A phenylalanine juts from a helix near the start of the target chain, offering an aromatic surface beside a loop rich in glycine and proline. The target is a deazaflavin-dependent oxidoreductase of the nitroreductase family, from Actinomycetes, and facing it is an 80-residue minibinder. Every structure here, and every verdict on whether a mutation helps, hurts or leaves binding alone, is computed rather than measured.

The target sequence: MTDFNDRIIAEFRANDGVVGGPFTGAQLLLLTTTGAKSGERRVAPVMYFAEGDTSYVIASKAGSPTNPAWFHNLVAHPTVSVEAATDDGIESYTATAEQVTGELRERLYTKFSSTNPGFAEYQRKTDRVIPIVALTRAG

The starting binder, our first running best: SIKYSSKLYTMSKDFSYDDLMELGKLLNEKAKEIKKEHGIDFKVFHLDPGSMEDGNPPVIVLNPPEEFADEFEEIVKKFQ

The predicted pose of the binder on its target:
């Protein structure tokens, strides 16, 4: 039995970064992190929001009490790889991952929740302060 | 001013990828009807791939306009 996310990754890569069904019209990227303990590359599909040259990913895990694995991995190993759709197909790039904290995190979470109310629901479901991570292109 | 419903559904262990694709299709089709008929725009649902780590069932949030919430909930019930 194939993991749901494995199916999403395969469709993303086969279809120029476009995934249908419930992800129709969604902005998804594939985030490749280095396992915090194993050192192995791990690929996860993640919803993102772009502002300027920065992409933001939200470690919501649907309001789970624990952070997703990719968050722990990028804290340990902040150089990550991104695959994202462009008008010309999938662009692959290296990024530096940095957690956004404080007043900026609060402002961004409110802003992203205003256009995607699901994120507000996730935060209400958990006592965890859901992290936001900025992805900036590396060199 | 339009009021929006917000309700979270954890799908069952028997919920398959094909079920997920069908549910997404039905929700999007209903939303398209309502947007066209009433001239409004909204994001009907949200699915976070992180919820499905390690083969866990999807968690879906419905965020329709409150006056149409029952119509979307009826669609989700078909998969409960």
């Amino acid at each position: 039995m194939t993991d749901f996310n494995d199916r999403i990754i395969a469709e993303f890569r086969a279809n120029d970064g476009v995934v249908g069904g419930p992800f129709t019209g969604a902005q998804l990227l594939l985030l490749t992190t280095t396992g915090a303990k194993s050192g192995e590359r791990r690929v996860a599909p993640v919803m993102y929001f772009a502002e300027g040259d920065t992409s933001y990913v939200i470690a919501s895990k649907a309001g789970s009490p624990t952070n997703p694995a990719w968050f722990h991995n990028l804290v340990a190993h902040p150089t990550v790889s991104v695959e994202a759709a462009t008008d010309d197909g999938i662009e692959s790039y290296t990024a530096t991952a940095e957690q956004v904290t404080g007043e900026l995190r609060e402002r961004l979470y409110t802003k992203f929740s205003s256009t995607n109310p699901g994120f507000a629901e996730y935060q209400r479901k958990t006592d965890r302060v859901i992290p936001i991570v900025a992805l900036t292109r590396a060199g | 001013s339009i009021k929006y419903s917000s309700k979270l559904y954890t799908m069952s262990k028997d919920f398959s990828y094909d079920d997920l694709m069908e549910l997404g299709k039905l929700l999007n089709e209903k939303a398209k009807e309502i947007k066209k008929e009433h001239g409004i725009d909204f994001k009907v649902f949200h699915l976070d791939p992180g919820s499905m780590e390690d083969g866990n069932p999807p968690v879906i949030v419905l965020n329709p306009p409150e006056e149409f919430a029952d119509e979307f909930e009826e669609i989700v019930k078909k998969f409960q």

How is predicted binding affected by the binder mutations Leu8Met/Leu20Gln/Pro58Gln? It isn't, really, so we keep the starting design. On the first strand, Met8 reaches target Glu121 and Tyr122 as well as the Lys125 that leucine touches. In the helix, Gln20 keeps leucine's contacts with target Phe4 and Pro22, while Gln58 nearly lets go of Phe4. Gains and losses may simply cancel.

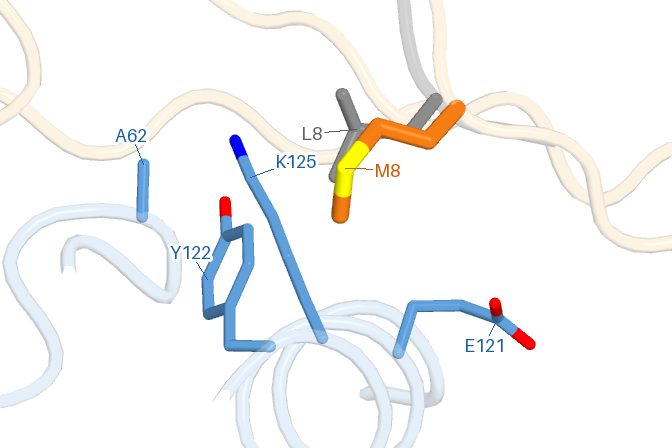
Leu8Met near target Glu121, Tyr122 and Lys125, with the old side chain gray, the new one orange and target residues blue. The close-ups each come from a single predicted structure, whose polar contacts are dashed; some don't hold up in repeat predictions, and the text doesn't count them.

True or false: Val61Phe/Asn63Pro strengthens predicted binding? False; it is essentially unchanged, and neither mutation is kept. On the second strand, Phe61 gains target Pro117 but gives up valine's contact with Tyr122. Pro63 still rests against target Pro117, though it cannot donate asparagine's hydrogen bond to the Gly118 backbone. In this combination, that bond appears dispensable.

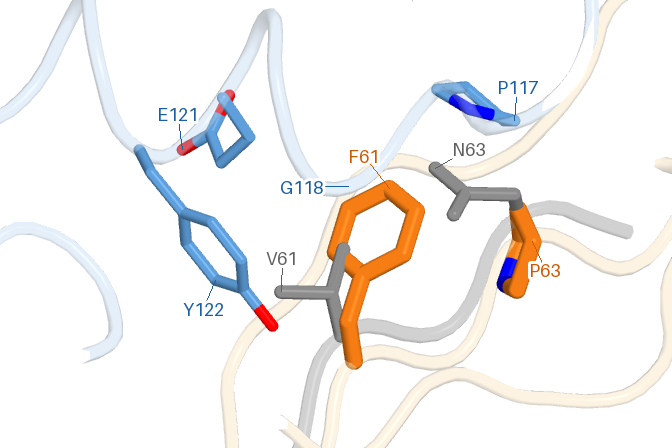
Val61Phe/Asn63Pro beside target Pro117, Gly118, Glu121 and Tyr122.

Would Leu8Ile/Val61Tyr/Asn63Ala count as affinity maturing in the model? No, it erodes predicted affinity. Tyr61 adds target Pro117 to valine's contacts, but Ile8 only grazes target Lys125, and Ala63 has no lasting partner. Farther off, binder Asp48 loses its hydrogen bonds to target Ser60 and the Lys61 backbone. These losses could explain the decline, though we cannot blame any one mutation.

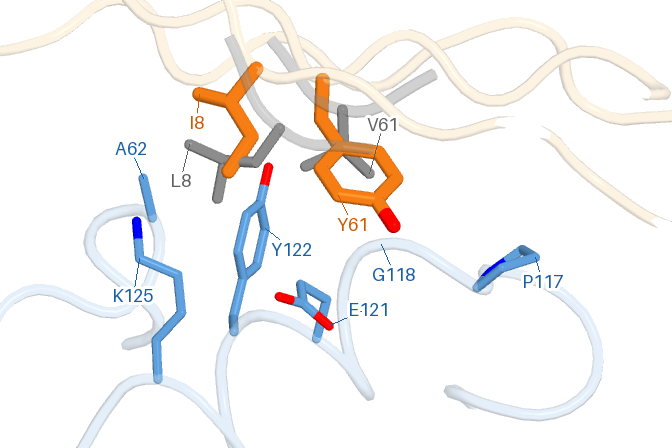
Val61Tyr and Leu8Ile with target Pro117, Glu121, Tyr122 and Lys125.

Does the Pro49Glu variant retain, exceed or fall short of the running best's modelled binding? It falls short. In the binder's long loop, Pro49 lies against target Phe23 and Pro45, and its backbone hydrogen-bonds to target Asn5. Glutamate keeps Pro45 and reaches target Val46, but loses Phe23 and Asn5. A rigid, nonpolar ring probably suits this greasy patch better than a flexible, charged chain.

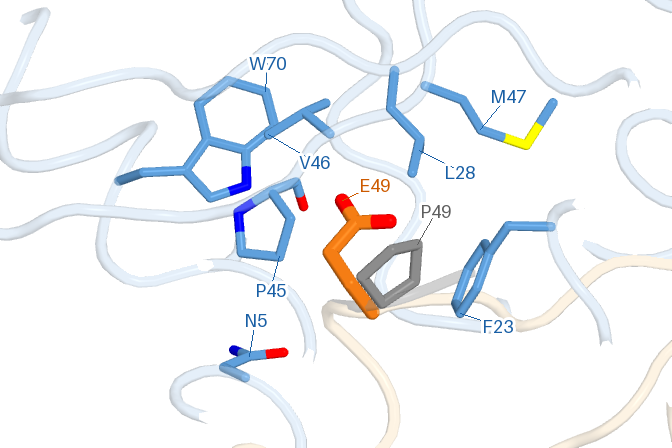
Pro49Glu among target Asn5, Phe23, Pro45 and Val46.

Is Met52Asp/Val59Lys/Val61Tyr predicted to be a stronger or weaker binder than the running best? Weaker. Asp52 stays against target Phe4 and adds hydrogen bonds to target Thr2 and Asn5. Lys59 keeps target Ala62, while Tyr61 trades target Tyr122 for Pro117. Among other losses, the salt bridge from binder Glu53 to target Lys61 disappears. The new hydrogen bonds may not repay the cost of putting charges against nonpolar surfaces.

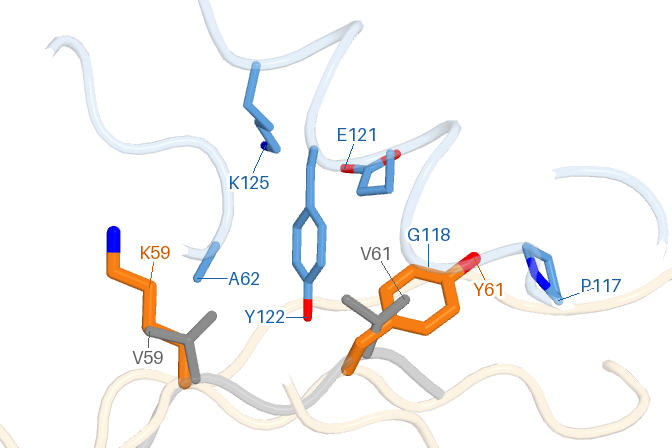
Val61Tyr and Val59Lys near target Ala62, Pro117, Glu121 and Tyr122.

How does Ser51Phe/Asn63Val bind in the model, compared with the running best? It is predicted to bind more weakly. Ser51 hardly reaches the target, whereas Phe51 lies across target Lys61, Ala62 and Ser64. Val63 keeps target Pro117 but loses the Gly118 hydrogen bond. Binder Glu53 also loses its bridge to target Lys61, and binder Leu47 leaves target Pro22. Perhaps the large ring displaces its loop neighbours, although the two mutations are not separated here.

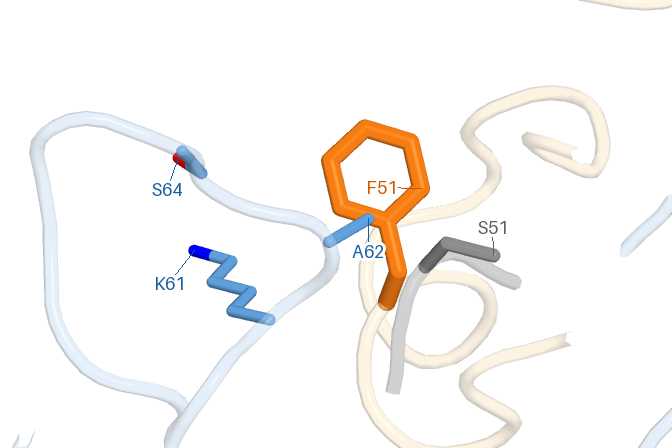
Ser51Phe beside target Lys61, Ala62 and Ser64.

How is predicted binding affected by Asp48Lys? Negatively, and by a large margin. Binder Asp48, in the long loop, hydrogen-bonds to target Ser60 and the backbone of Lys61 and Ala62. A hydroxyl and backbone amides make a natural cradle for a carboxylate. Lysine is longer and positive, and its side chain cannot accept those bonds; it is left just brushing target Tyr122. Since this mutation comes alone, we have good reason to infer that Asp48 is an anchor.

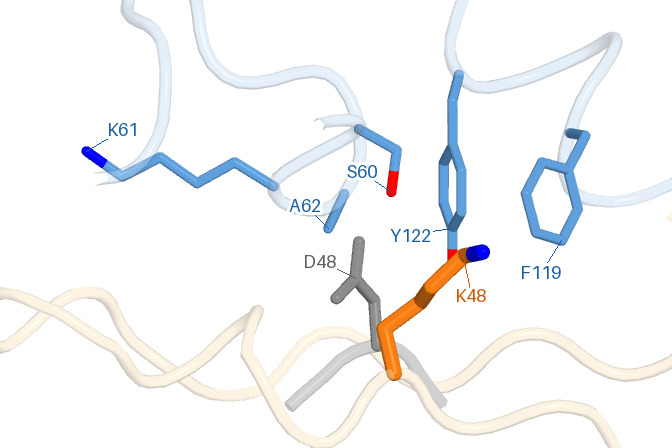
Asp48Lys with target Ser60, Lys61, Ala62 and Tyr122.

True or false: Ser6Asn/Ser16Val/Leu20Val improves computed binding? False; it gets weaker. Asn6 preserves serine's hydrogen bond to target Glu121 and adds another to the Pro117 backbone. Binder position 16 remains marginal, and Val20 touches target Phe4 and Pro22 as leucine does. Binder Met21 slips from target Pro22 to Gly21, and binder Pro49 loses its bond to target Asn5, but the contacts offer no clear explanation.

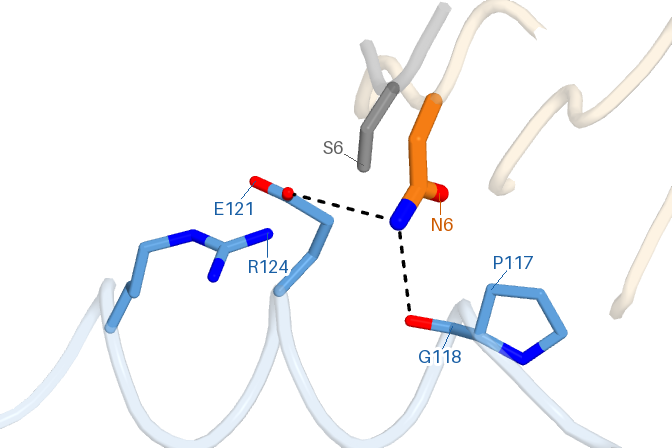
Ser6Asn near target Pro117, Gly118 and Glu121.

Would Leu8Asp be expected to mature affinity? No, predicted affinity stays flat, and the starting design remains the running best. Leucine leans on target Lys125, whereas aspartate forms a salt bridge with it. Lysine offers both a hydrocarbon stem and a charged tip, and here the two ways of meeting it seem worth about the same.

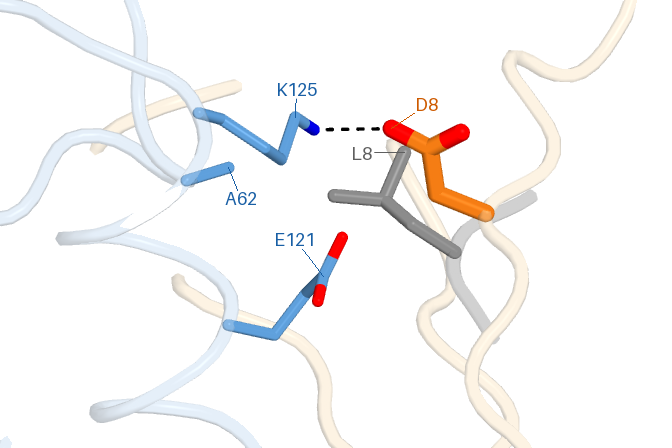
Leu8Asp beside target Glu121 and Lys125.

Does Ser6Ala/Thr10Val/Leu47Glu match, exceed or trail the running best in predicted binding? It trails. Ala6 swaps the hydrogen bond to target Glu121 for simple contact with it and Pro117, while binder position 10 stays off the interface. Leu47 covers target Pro22 and Phe23, but Glu47 keeps only Phe23, and the neighbouring binder Asp48 loses its bond to the target Ala62 backbone. A charge against those nonpolar rings is a plausible culprit, though not an isolated one.

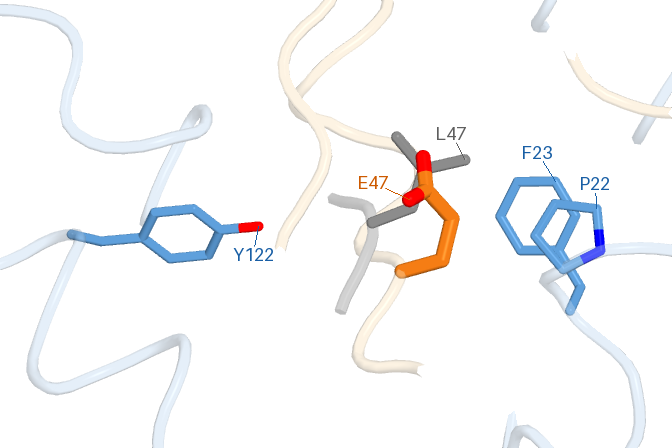
Leu47Glu with target Pro22, Phe23 and Tyr122.

Is the Phe15Met/Gly50Ser variant modelled as a stronger or weaker binder than the running best? Stronger, so both mutations carry forward. Met15, like the phenylalanine before it, only skims the target around Phe4. Gly50 scarcely meets target Lys61, whereas serine brings a hydroxyl and hydrogen-bonds to target Trp70. That bond is a tempting explanation, but the mutations arrive together. The gain also comes despite binder Glu53 losing its salt bridge to target Lys61.

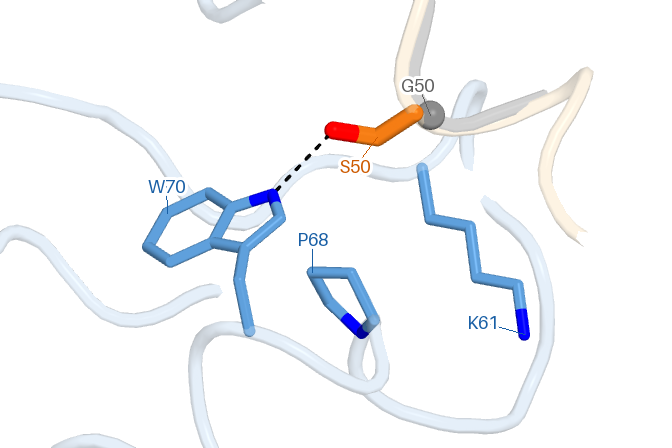
Gly50Ser near target Lys61, Pro68 and Trp70.

How does Leu8Gln/Lys43Gln/Pro49Gln compare with this new running best? It is predicted to bind far more weakly. Gln8 bonds to the target Ala62 backbone but abandons Glu121 and Tyr122, which Leu8 now touches. Gln43 bonds to target Asn116 in place of a backbone bond to Thr115. Gln49 keeps proline's partners, yet binder Ser50 loses target Trp70. The contacts alone hardly explain so large a drop. Both variants that replace Pro49 fare worse, which suggests that its rigidity helps shape the loop.

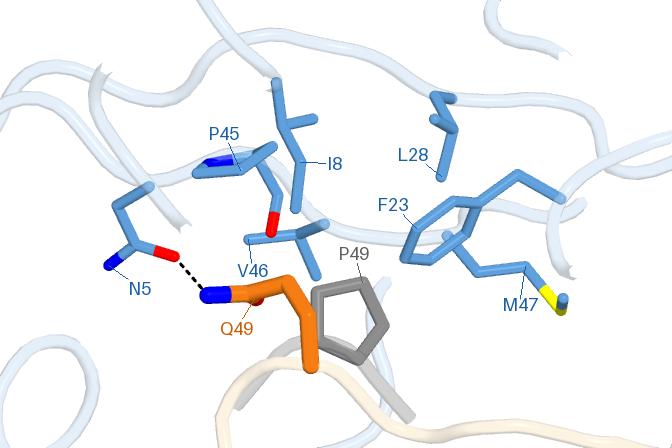
Pro49Gln among target Asn5, Phe23, Leu28 and Pro45.

How does Leu47Ile/Glu53Gln/Pro58Glu affect computed binding? Negatively. Ile47 preserves the contacts with target Pro22 and Phe23. Binder Glu53 sits against target Pro68 and Ala69 and bonds to the Ala69 backbone, but glutamine drifts to target Ala44. Glu58 gives up proline's contact with target Phe4. Binder His46, Pro49 and Ser50 all lose hydrogen bonds too, so the whole loop may be seated less well.

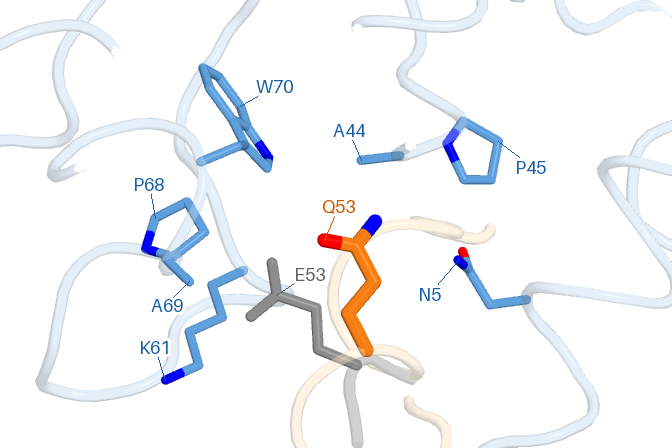
Glu53Gln with target Ala44, Pro68, Ala69 and Trp70.

True or false: Glu53Leu strengthens modelled binding? False; it weakens. Leucine makes only glancing contact with target Asn5, Pro68 and Trp70, and its side chain cannot bond to the target Ala69 backbone. The link from binder Ser50 to target Trp70 goes as well. Since glutamine also leaves this spot, the likely preference is for a carboxylate rather than polarity alone.

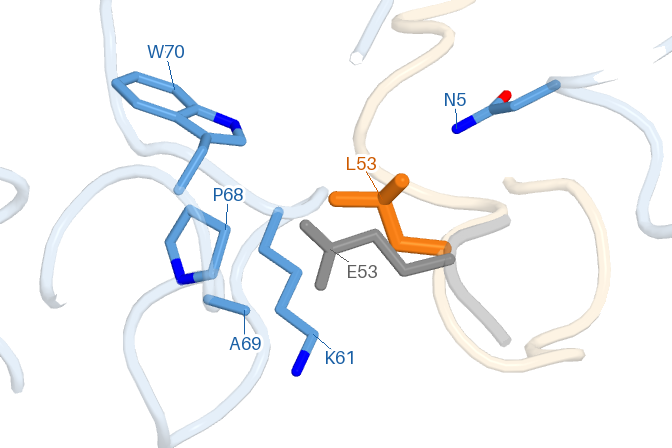
Glu53Leu near target Asn5, Pro68, Ala69 and Trp70.

Would Phe45Val be considered affinity maturing in the model? Yes, predicted affinity rises, and this variant becomes the running best. At the start of the long loop, valine touches target Pro22 just as phenylalanine does. Binder Met21 shifts from that proline to target Gly20 and Gly21, and binder Tyr17 loses a hydrogen bond to target Glu11. Binder Asp18 gains a salt bridge to target Arg7, but many losing variants have that bridge too. The contacts do not settle the cause; perhaps a smaller side chain fits more easily against the target loop.

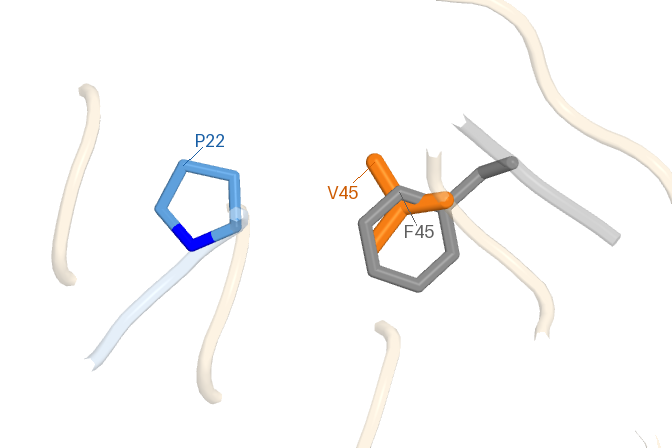
Phe45Val beside target Pro22.

Does Leu47Val/Ser51Gly/Met52Phe retain, exceed or fall short of the running best's predicted binding? It exceeds it, and all three mutations are kept. Val47 holds target Pro22 and Phe23, and Gly51 stays as peripheral as serine. Where Met52 touches only target Phe4, Phe52 nestles among target Phe4, Asn5, Ile8 and Phe23. Filling this largely hydrophobic corner plausibly outweighs the backbone hydrogen bonds lost by binder Asp48 and Pro49, though the two smaller residues may also contribute.

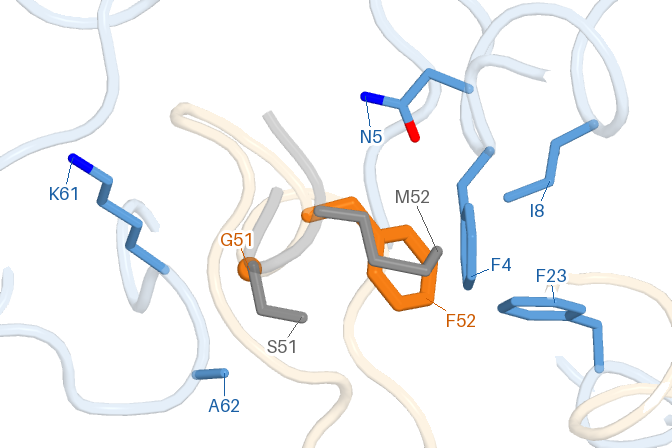
Met52Phe and Ser51Gly with target Phe4, Ile8, Phe23, Lys61 and Ala62.

That variant is the best overall, carrying Phe15Met/Phe45Val/Leu47Val/Gly50Ser/Ser51Gly/Met52Phe. It is predicted to bind far better than the starting design, and its interface is modelled with confidence.

The final sequence: SIKYSSKLYTMSKDMSYDDLMELGKLLNEKAKEIKKEHGIDFKVVHVDPSGFEDGNPPVIVLNPPEEFADEFEEIVKKFQ

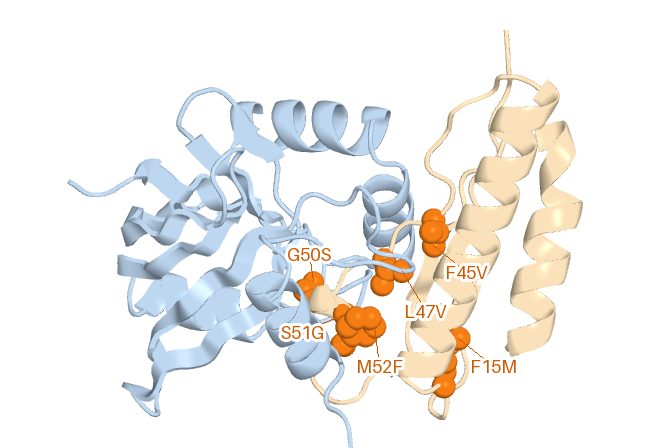
The whole final complex, with the target pale blue, the binder pale orange and side chains that differ from the start as orange spheres.

So what does this target want from a binder? The predictions favor a long loop that combines polar anchors with a snug nonpolar fit. Binder Asp48 supplies a short carboxylate for target Ser60 and the backbone of Lys61 and Ala62, while binder Glu53 supplies a longer one for target Lys61 and the Ala69 backbone. Between them, the favored pattern is proline at 49 and small residues at 50 and 51. Binder Ser50 ends up bonded to the target Lys61 backbone, so its earlier bond to Trp70 seems optional.

On the nonpolar side, the predictions favor valine over phenylalanine at binder position 45, against target Pro22. They also favor, as part of a combination, valine at 47 and an aromatic ring at 52, the latter among target Phe4, Ile8 and Phe23. Binder positions 8, 61 and 63 tolerate some changes without any predicted gain. The models disfavor a positive charge at 48, replacing the proline at 49 and removing the carboxylate at 53. Less certainly, they discourage acids at 47 or 52 and bulk at 51, even where such a change brings new contacts.